A surface that mixes charged side chains, aromatic rings and exposed backbone poses a difficult chemical problem: a binder must cover the nonpolar parts while replacing the water that the polar parts lose. The helix-turn-helix LysR-type domain-containing protein from Pseudomonadota presented such a site, formed by helices and an arginine-rich loop.

Target sequence: MRDLNDLYYFVQVVDYGGFAPAGRALGMPKSKLSRRIALLEESLGVRLLQRSSRRFAVTDIGQEYYQRCQAMLVC

Starting nanobody: QVQLQESGGGLVQAGGSLRLSCAASGRSIKHFTMGWYRQAPGKERELVATIFIGGGTDYADSVRGRFTIARDNAKNTVYLQMNSLNPEDTAVYYCNAIQYAGYSDEREEYWGQGTQVTVSS

This is the structural model for those sequences.
């Protein structure tokens, strides 16, 4: 069964611009949020987020996935 | 680095409107959480409005329904539309930009110099 919460968590991380601000908004430790996103990436076989320690960034594939998830969640 | 320059402040009658602008230079603001703060004489600086990278907004209770924050990433500018102004809104208004690190709690934070808003009764 697909976990729609992981799609929501990914959208929130992108919307807030980082694991720290998204974790605060969701009431989740950022390490748990990061692990949930990493598991989502593994299940999809792609990287959605760039793992730079300096600045938060989304991969090209991640941008496409974000737009599709956002459209789905609005409905 | 990022430089922020506020404009659009001034003197306005109670019930009136003003639109503040915050022009950014140096880097694109599209990856920044942008905000407006204000500080009245003798008071602490307080958050007025926030606009997140994805477009979500949040407002202080005292301005909700009257103020609107918006971003225009193409112009590298953030706006604060202030309607139904009252004398309690008199303050210096500051633009703020924050970009978070990838996986650490570190962040880059930038402030403008401020623009004065004065609402006369």
């Amino acid at each position: 069964m697909r976990d729609l919460n992981d799609l929501y968590y990914f959208v929130q991380v992108v919307d807030y611009g980082g694991f720290a601000p998204a974790g605060r908004a969701l009431g989740m430790p950022k390490s748990k949020l990061s692990r949930r996103i990493a598991l989502l990436e593994e299940s999809l076989g792609v990287r959605l987020l760039q793992r730079s320690s300096r600045r938060f960034a989304v991969t090209d594939i991640g941008q496409e996935y974000y737009q599709r998830c956002q459209a789905m969640l609005v409905c | 680095q990022v430089q922020l320059q506020e404009s659009g402040g001034g003197l306005v009658q109670a019930g009136g409107s003003l639109r503040l602008s915050c022009a950014a230079s140096g880097r694109s603001i599209k990856h920044f959480t942008m905000g407006w703060y204000r500080q009245a004489p003798g008071k602490e600086r307080e958050l007025v409005a926030t606009i997140f990278i994805g477009g979500g907004t949040d407002y202080a209770d005292s301005v909700r329904g009257r103020f609107t924050i918006a971003r225009d990433n193409a112009k590298n500018t953030v706006y604060l539309q202030m309607n139904s102004l009252n004398p309690e809104d008199t303050a210096v208004y500051y633009c703020n930009a924050i970009q978070y690190a990838g996986y650490s709690d570190e962040r880059e934070e930038y402030w403008g110099q401020g623009t004065q808003v004065t609402v006369s009764s």

Both chains are numbered sequentially, without an antibody numbering scheme. All structures and outcomes here were computed, and none was confirmed by experiment. Each candidate was made from, and compared with, the best design so far, called the reference.

The first candidate carried A101L/S104K in the binder's CDR3, where A101 grazed target R54, R55 and F56, and S104 grazed target K30. The pair was predicted to impair binding severely. No reliable pose emerged, so crowding by leucine and repulsion between the lysines remained only possible explanations.

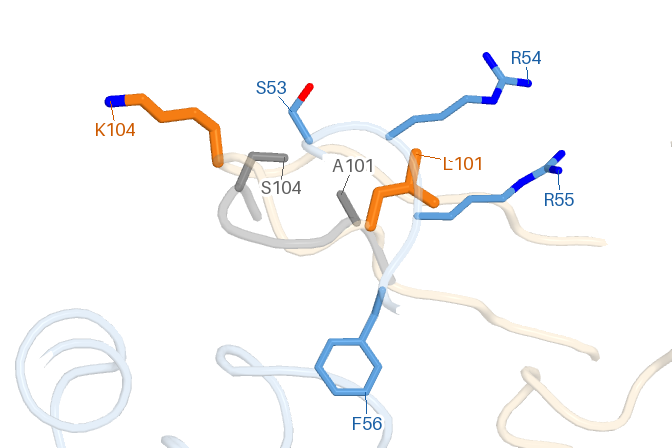
A101L/S104K laid onto the reference pose near target S53, R54, R55 and F56, with old side chains gray, new ones orange and target residues blue. Only one of the repeated predictions is pictured each time, with dashes for its possible hydrogen bonds; the text goes by what most predictions agree on, which may be fewer bonds.

F52M/E108A replaced a CDR2 ring that rested on target Y16 and a CDR3 carboxylate paired with target R55. Predicted binding was impaired, and the complex could not be modelled with confidence. Either the aromatic contact or the salt bridge may have been missed.

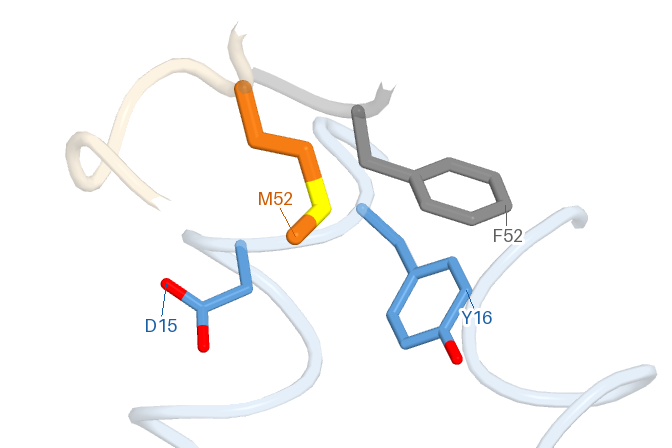
F52M beside target D15 and Y16.

In Y103K/S104A, the CDR3 tyrosine had lain against target F19, S34 and R51, hydrogen bonding to the arginine, while the serine only brushed target K30. A large impairment of binding was predicted. The pose was again uncertain, but lysine plausibly made a poor substitute for a ring in such cationic surroundings.

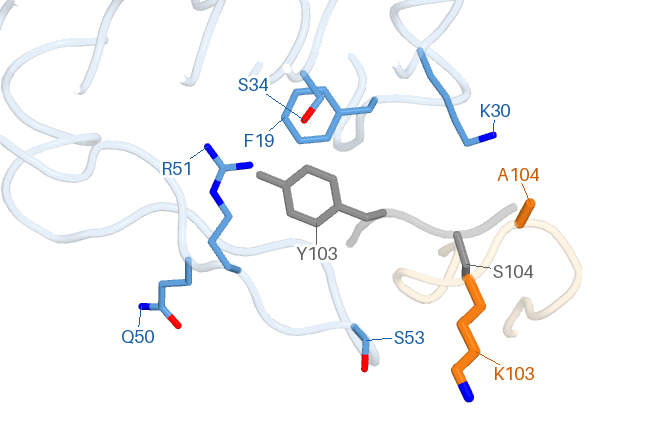
Y103K/S104A laid onto the reference pose among target F19, K30, S34, Q50, R51 and S53.

A101E/G102H enlarged two small CDR3 residues that skimmed the target's R54–F56 stretch, the glycine also approaching target F19 and S53. Predicted binding was essentially unchanged, and the starting design remained the reference. E101 leaned on target R54, while H102 contacted target Q50, R51 and F56 and hydrogen bonded to the loop's backbone. There was evidently room here, although the cost of stripping water from polar groups may have cancelled the gain.

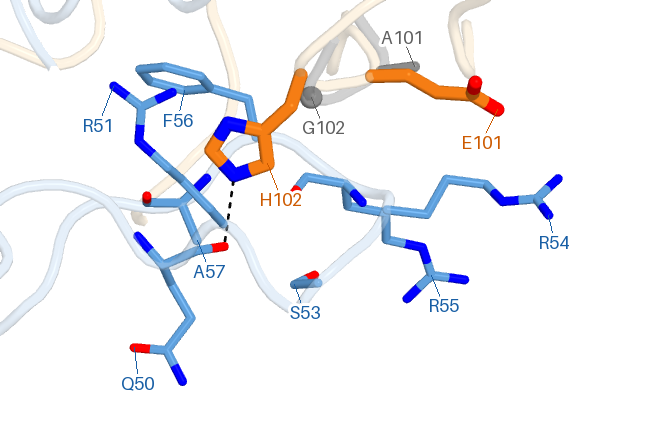
A101E/G102H against target Q50, R51 and S53 through A57.

H31F/G102M changed the same glycine along with a CDR1 histidine that had no consistent partner. This candidate was predicted to improve binding greatly and became the reference. F31 settled on target A57, V58 and Q63. M102 fitted against target F19, L49, Q50 and F56, its backbone hydrogen bonding with those of F19 and R54. Binder I53 and Y103 gave up some packing, but burial of nonpolar surface at two new places probably outweighed that. The credit could not be divided between the mutations.

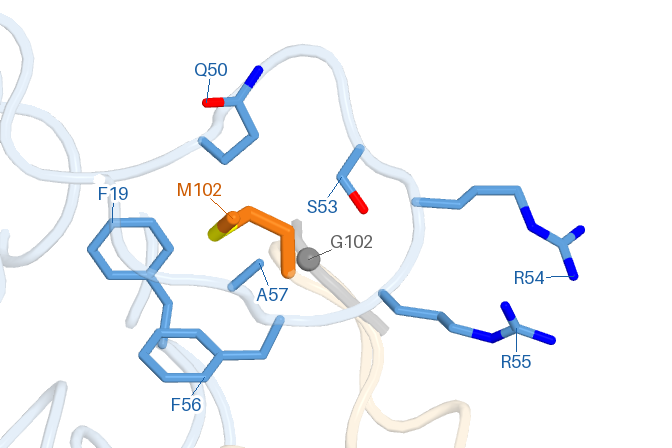
G102M among target F19, Q50 and S53 through A57.

Q99M/Y103Q altered two CDR3 residues. Q99 had lain along target R55 and hydrogen bonded to the backbone of target F56; Y103 had touched target F19 and hydrogen bonded to target R51 and, through its backbone, target K30. The prediction was for sharply impaired binding. M99 kept the packing without the hydrogen bond, Q103 made only glancing contacts, and binder M102 lost its backbone bond to target F19. Removing a polar anchor and a ring together may have loosened the loop.

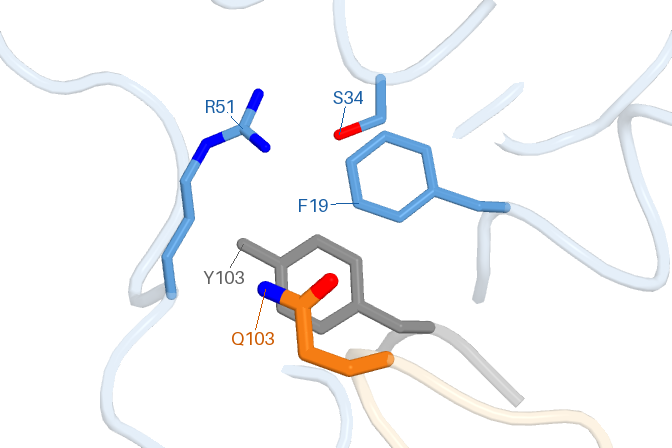
Y103Q near target F19, S34 and R51.

Next came K30T/Y100E. The binder's own K30, in CDR1, had hydrogen bonded to target Q63, and Y100 in CDR3 had covered target P21 while pairing backbones with target F56. Binding was predicted to be greatly impaired. T30 scarcely reached Q63, whereas E100 retained the backbone bond and lay on target G17 and P21. A carboxylate likely suited that nonpolar patch poorly, though the lost lysine bond could also have contributed.

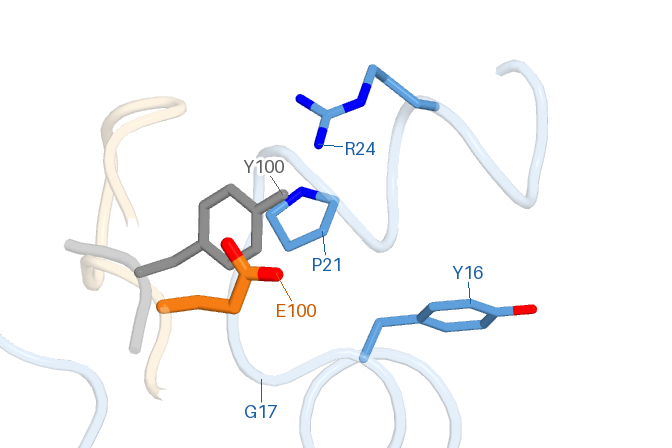
Y100E beside target Y16, G17, P21 and R24.

R27W replaced a CDR1 arginine that lay against target R55, close to a charge of its own sign. The mutation was predicted to impair binding. Tryptophan found no lasting contact with the target. Arginines can stack despite their charges, and this contact was apparently worth more than relief from repulsion.

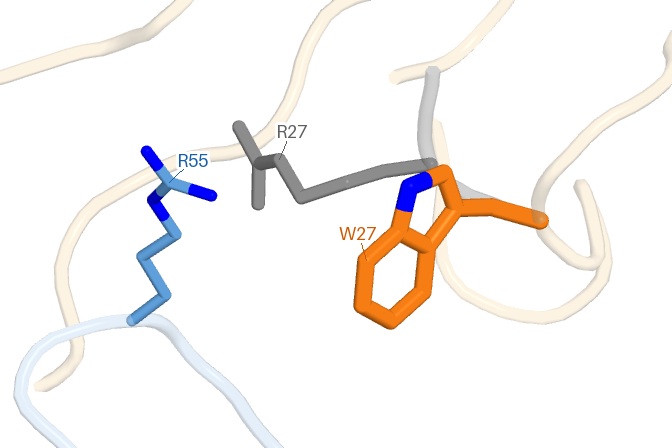
R27W and target R55.

Q99F changed only the CDR3 glutamine that bordered target R55 and bonded to the backbone of target F56. Predicted binding suffered a large impairment. The model gave no trustworthy pose, but phenylalanine, like the earlier methionine, cannot form that side-chain hydrogen bond, which suggested a need for the amide.

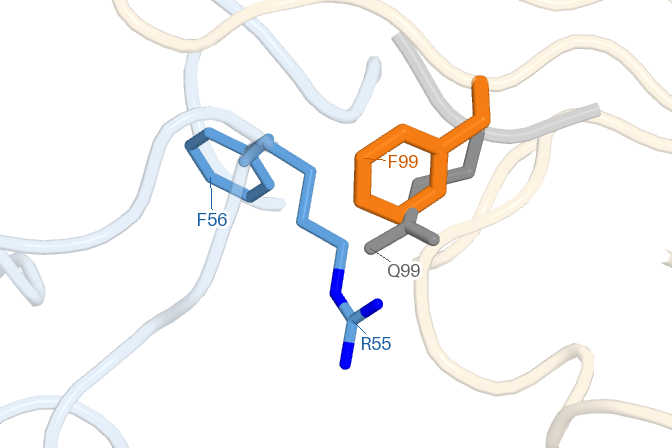
Q99F beside target R55 and F56.

T33I/I53V paired a CDR1 threonine that just reached target Y16 with a CDR2 isoleucine resting on target V14 and F56. Together the mutations were predicted to improve binding, and both entered the reference. I33 packed against Y16, and V53 kept V14 while pairing backbones with target D15. Binder F31 now reached target F56, and the backbone of binder G54 bonded to target Y66. Better cover for Y16 and a closer fit of the shorter valine were both plausible causes.

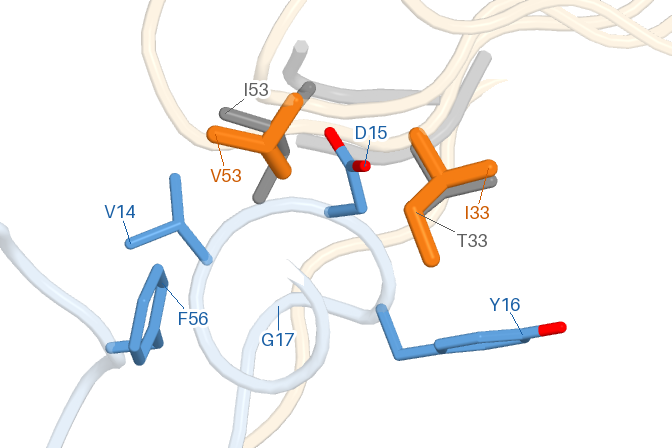
T33I/I53V against target V14 through G17 and F56.

G56R put a long side chain on a CDR2 glycine that had only slight contact with target D15. An improvement in binding was predicted, making this the reference. Binder R56 formed a salt bridge with D15 and a hydrogen bond to target Y16. Complementing this acidic spot apparently more than repaid the loss of a salt bridge between binder E108 and target R54.

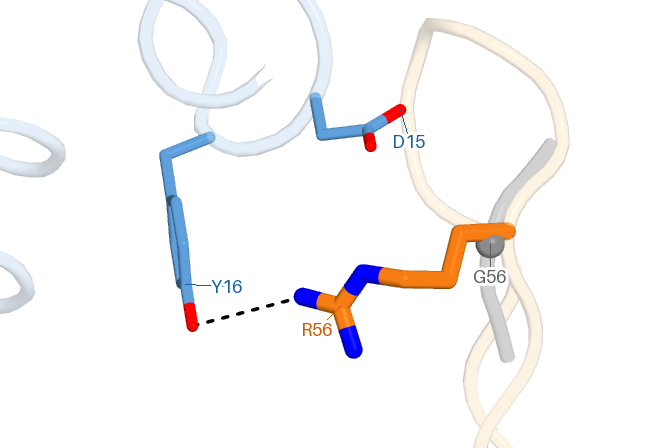
G56R with target D15 and Y16.

Y103F/D105L removed the CDR3 hydroxyl that bonded to target R51 and a carboxylate by then paired with target R24. Predicted binding held about level, and neither mutation was kept. F103 packed on target F19 and R51, L105 lay on target A20 and P21, and binder Y100 picked up a hydrogen bond to R24. New contacts seemed to offset the lost ones. Beside the lysine and glutamine candidates, this suggested that the ring at position 103 mattered more than its hydroxyl.

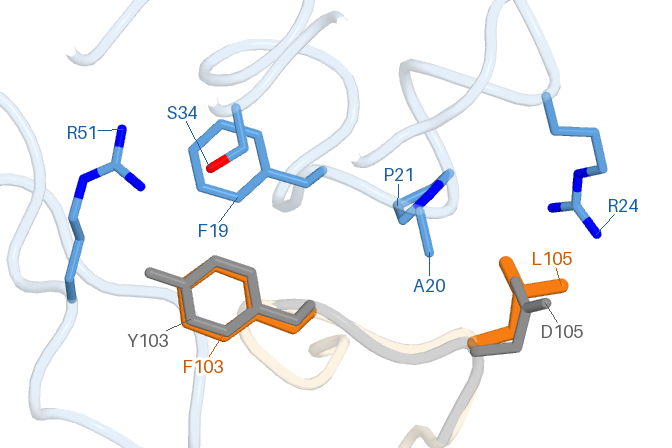
Y103F/D105L among target F19, A20, P21, R24, S34 and R51.

F31Y/G54A added a hydroxyl to the CDR1 ring lying on target F56, A57, V58 and Q63, and a methyl to the CDR2 glycine whose backbone bonded to target D15. These additions were predicted to impair binding. Y31 hydrogen bonded to Q63 and the V58 backbone, but binder K30 lost its own bond to Q63. A54 touched target Y66 in place of the D15 bond, and binder V53 left target V14. The new contacts may simply have displaced better ones.

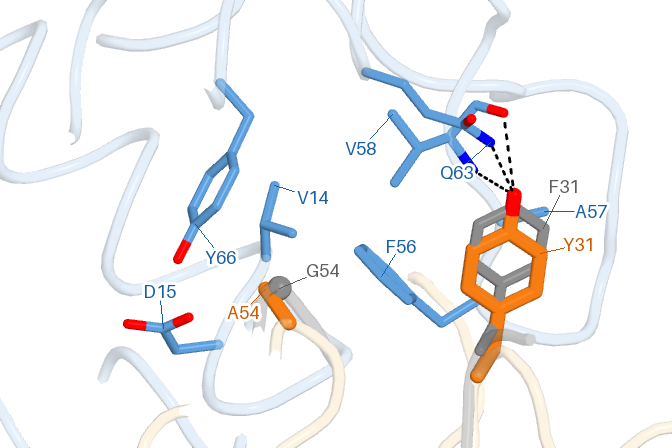
F31Y/G54A near target V14, D15, F56, A57, V58, Q63 and Y66.

Y100L/E108Q exchanged the CDR3 ring on target P21 and neutralized the glutamate paired with target R55. Binding was predicted to be severely impaired. L100 kept the backbone bond and touched target G17 and P21, while Q108 held R55 by a hydrogen bond alone. Farther away, binder I33 and F52 lost target Y16, and V53 lost its bond to target D15, suggesting that a weaker CDR3 grip had shifted the whole binder.

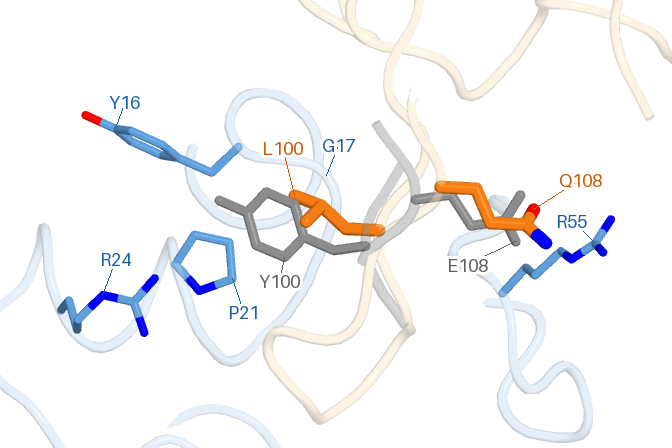
Y100L/E108Q with target Y16, G17, P21, R24 and R55.

E106D shortened a CDR3 side chain that formed a salt bridge with target R54. It made no appreciable difference to predicted binding and was not retained. D106 hardly reached the arginine, but binder E108 took over the pairing, which probably compensated.

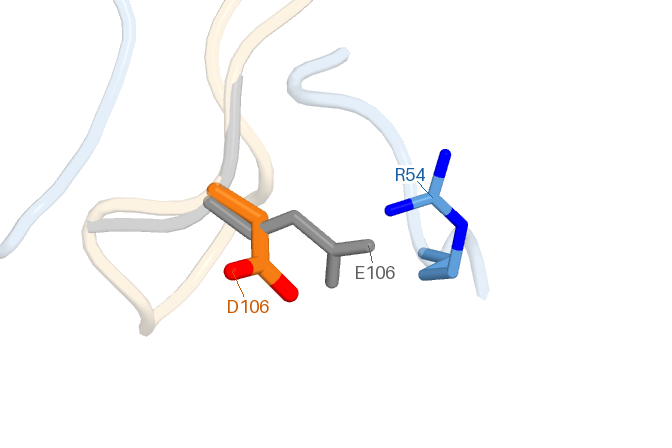
E106D beside target R54.

Y100A, on its own, removed the CDR3 ring that covered target P21 at a position backbone-bonded to target F56. This was predicted to impair binding. Alanine preserved both contacts, although binder M102 lost its backbone bond to target F19. As with glutamate and leucine, the backbone pairing was not enough, so the broad tyrosine ring probably provided cover or supported the loop.

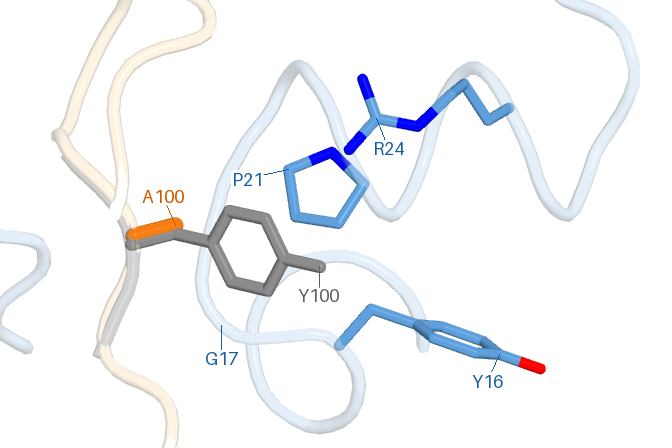
Y100A near target Y16, G17, P21 and R24.

The best design overall was the G56R candidate, carrying H31F/T33I/I53V/G56R/G102M. Its interface was modelled with confidence, and it was predicted to bind far better than the starting nanobody.

Final sequence: QVQLQESGGGLVQAGGSLRLSCAASGRSIKFFIMGWYRQAPGKERELVATIFVGGRTDYADSVRGRFTIARDNAKNTVYLQMNSLNPEDTAVYYCNAIQYAMYSDEREEYWGQGTQVTVSS

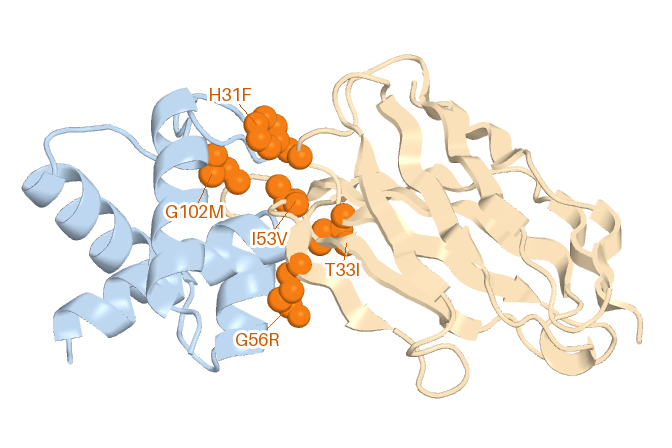
The final complex, with the target pale blue, the binder pale orange and side chains that differ from the start shown as orange spheres.

The predictions favored a binder that combined nonpolar packing with well-placed polar anchors. In CDR3, this meant an amide at position 99 for the backbone of target F56, tyrosine at 100 over target P21, methionine at 102 between target F19 and F56, and an aromatic ring at 103 against target F19. Acidic residues at binder 106 and 108 met target R54 and R55, with some freedom at 106, while the salt bridge from 105 appeared exchangeable for packing. In CDR1 and CDR2, the favored set was F31 on target F56–V58, I33 and F52 on target Y16, a compact V53 and G54 beside target V14 and D15, and an arginine at 56 to pair with target D15. Several of these preferences rested on paired mutations and were therefore less certain.

The predictions argued against nonpolar replacements for binder Q99, loss of the ring at 100 or 103, neutralizing E108, and trading R27 for tryptophan merely to remove a like charge. They gave no support to extra hydrogen bonds that came at the expense of contacts already in place.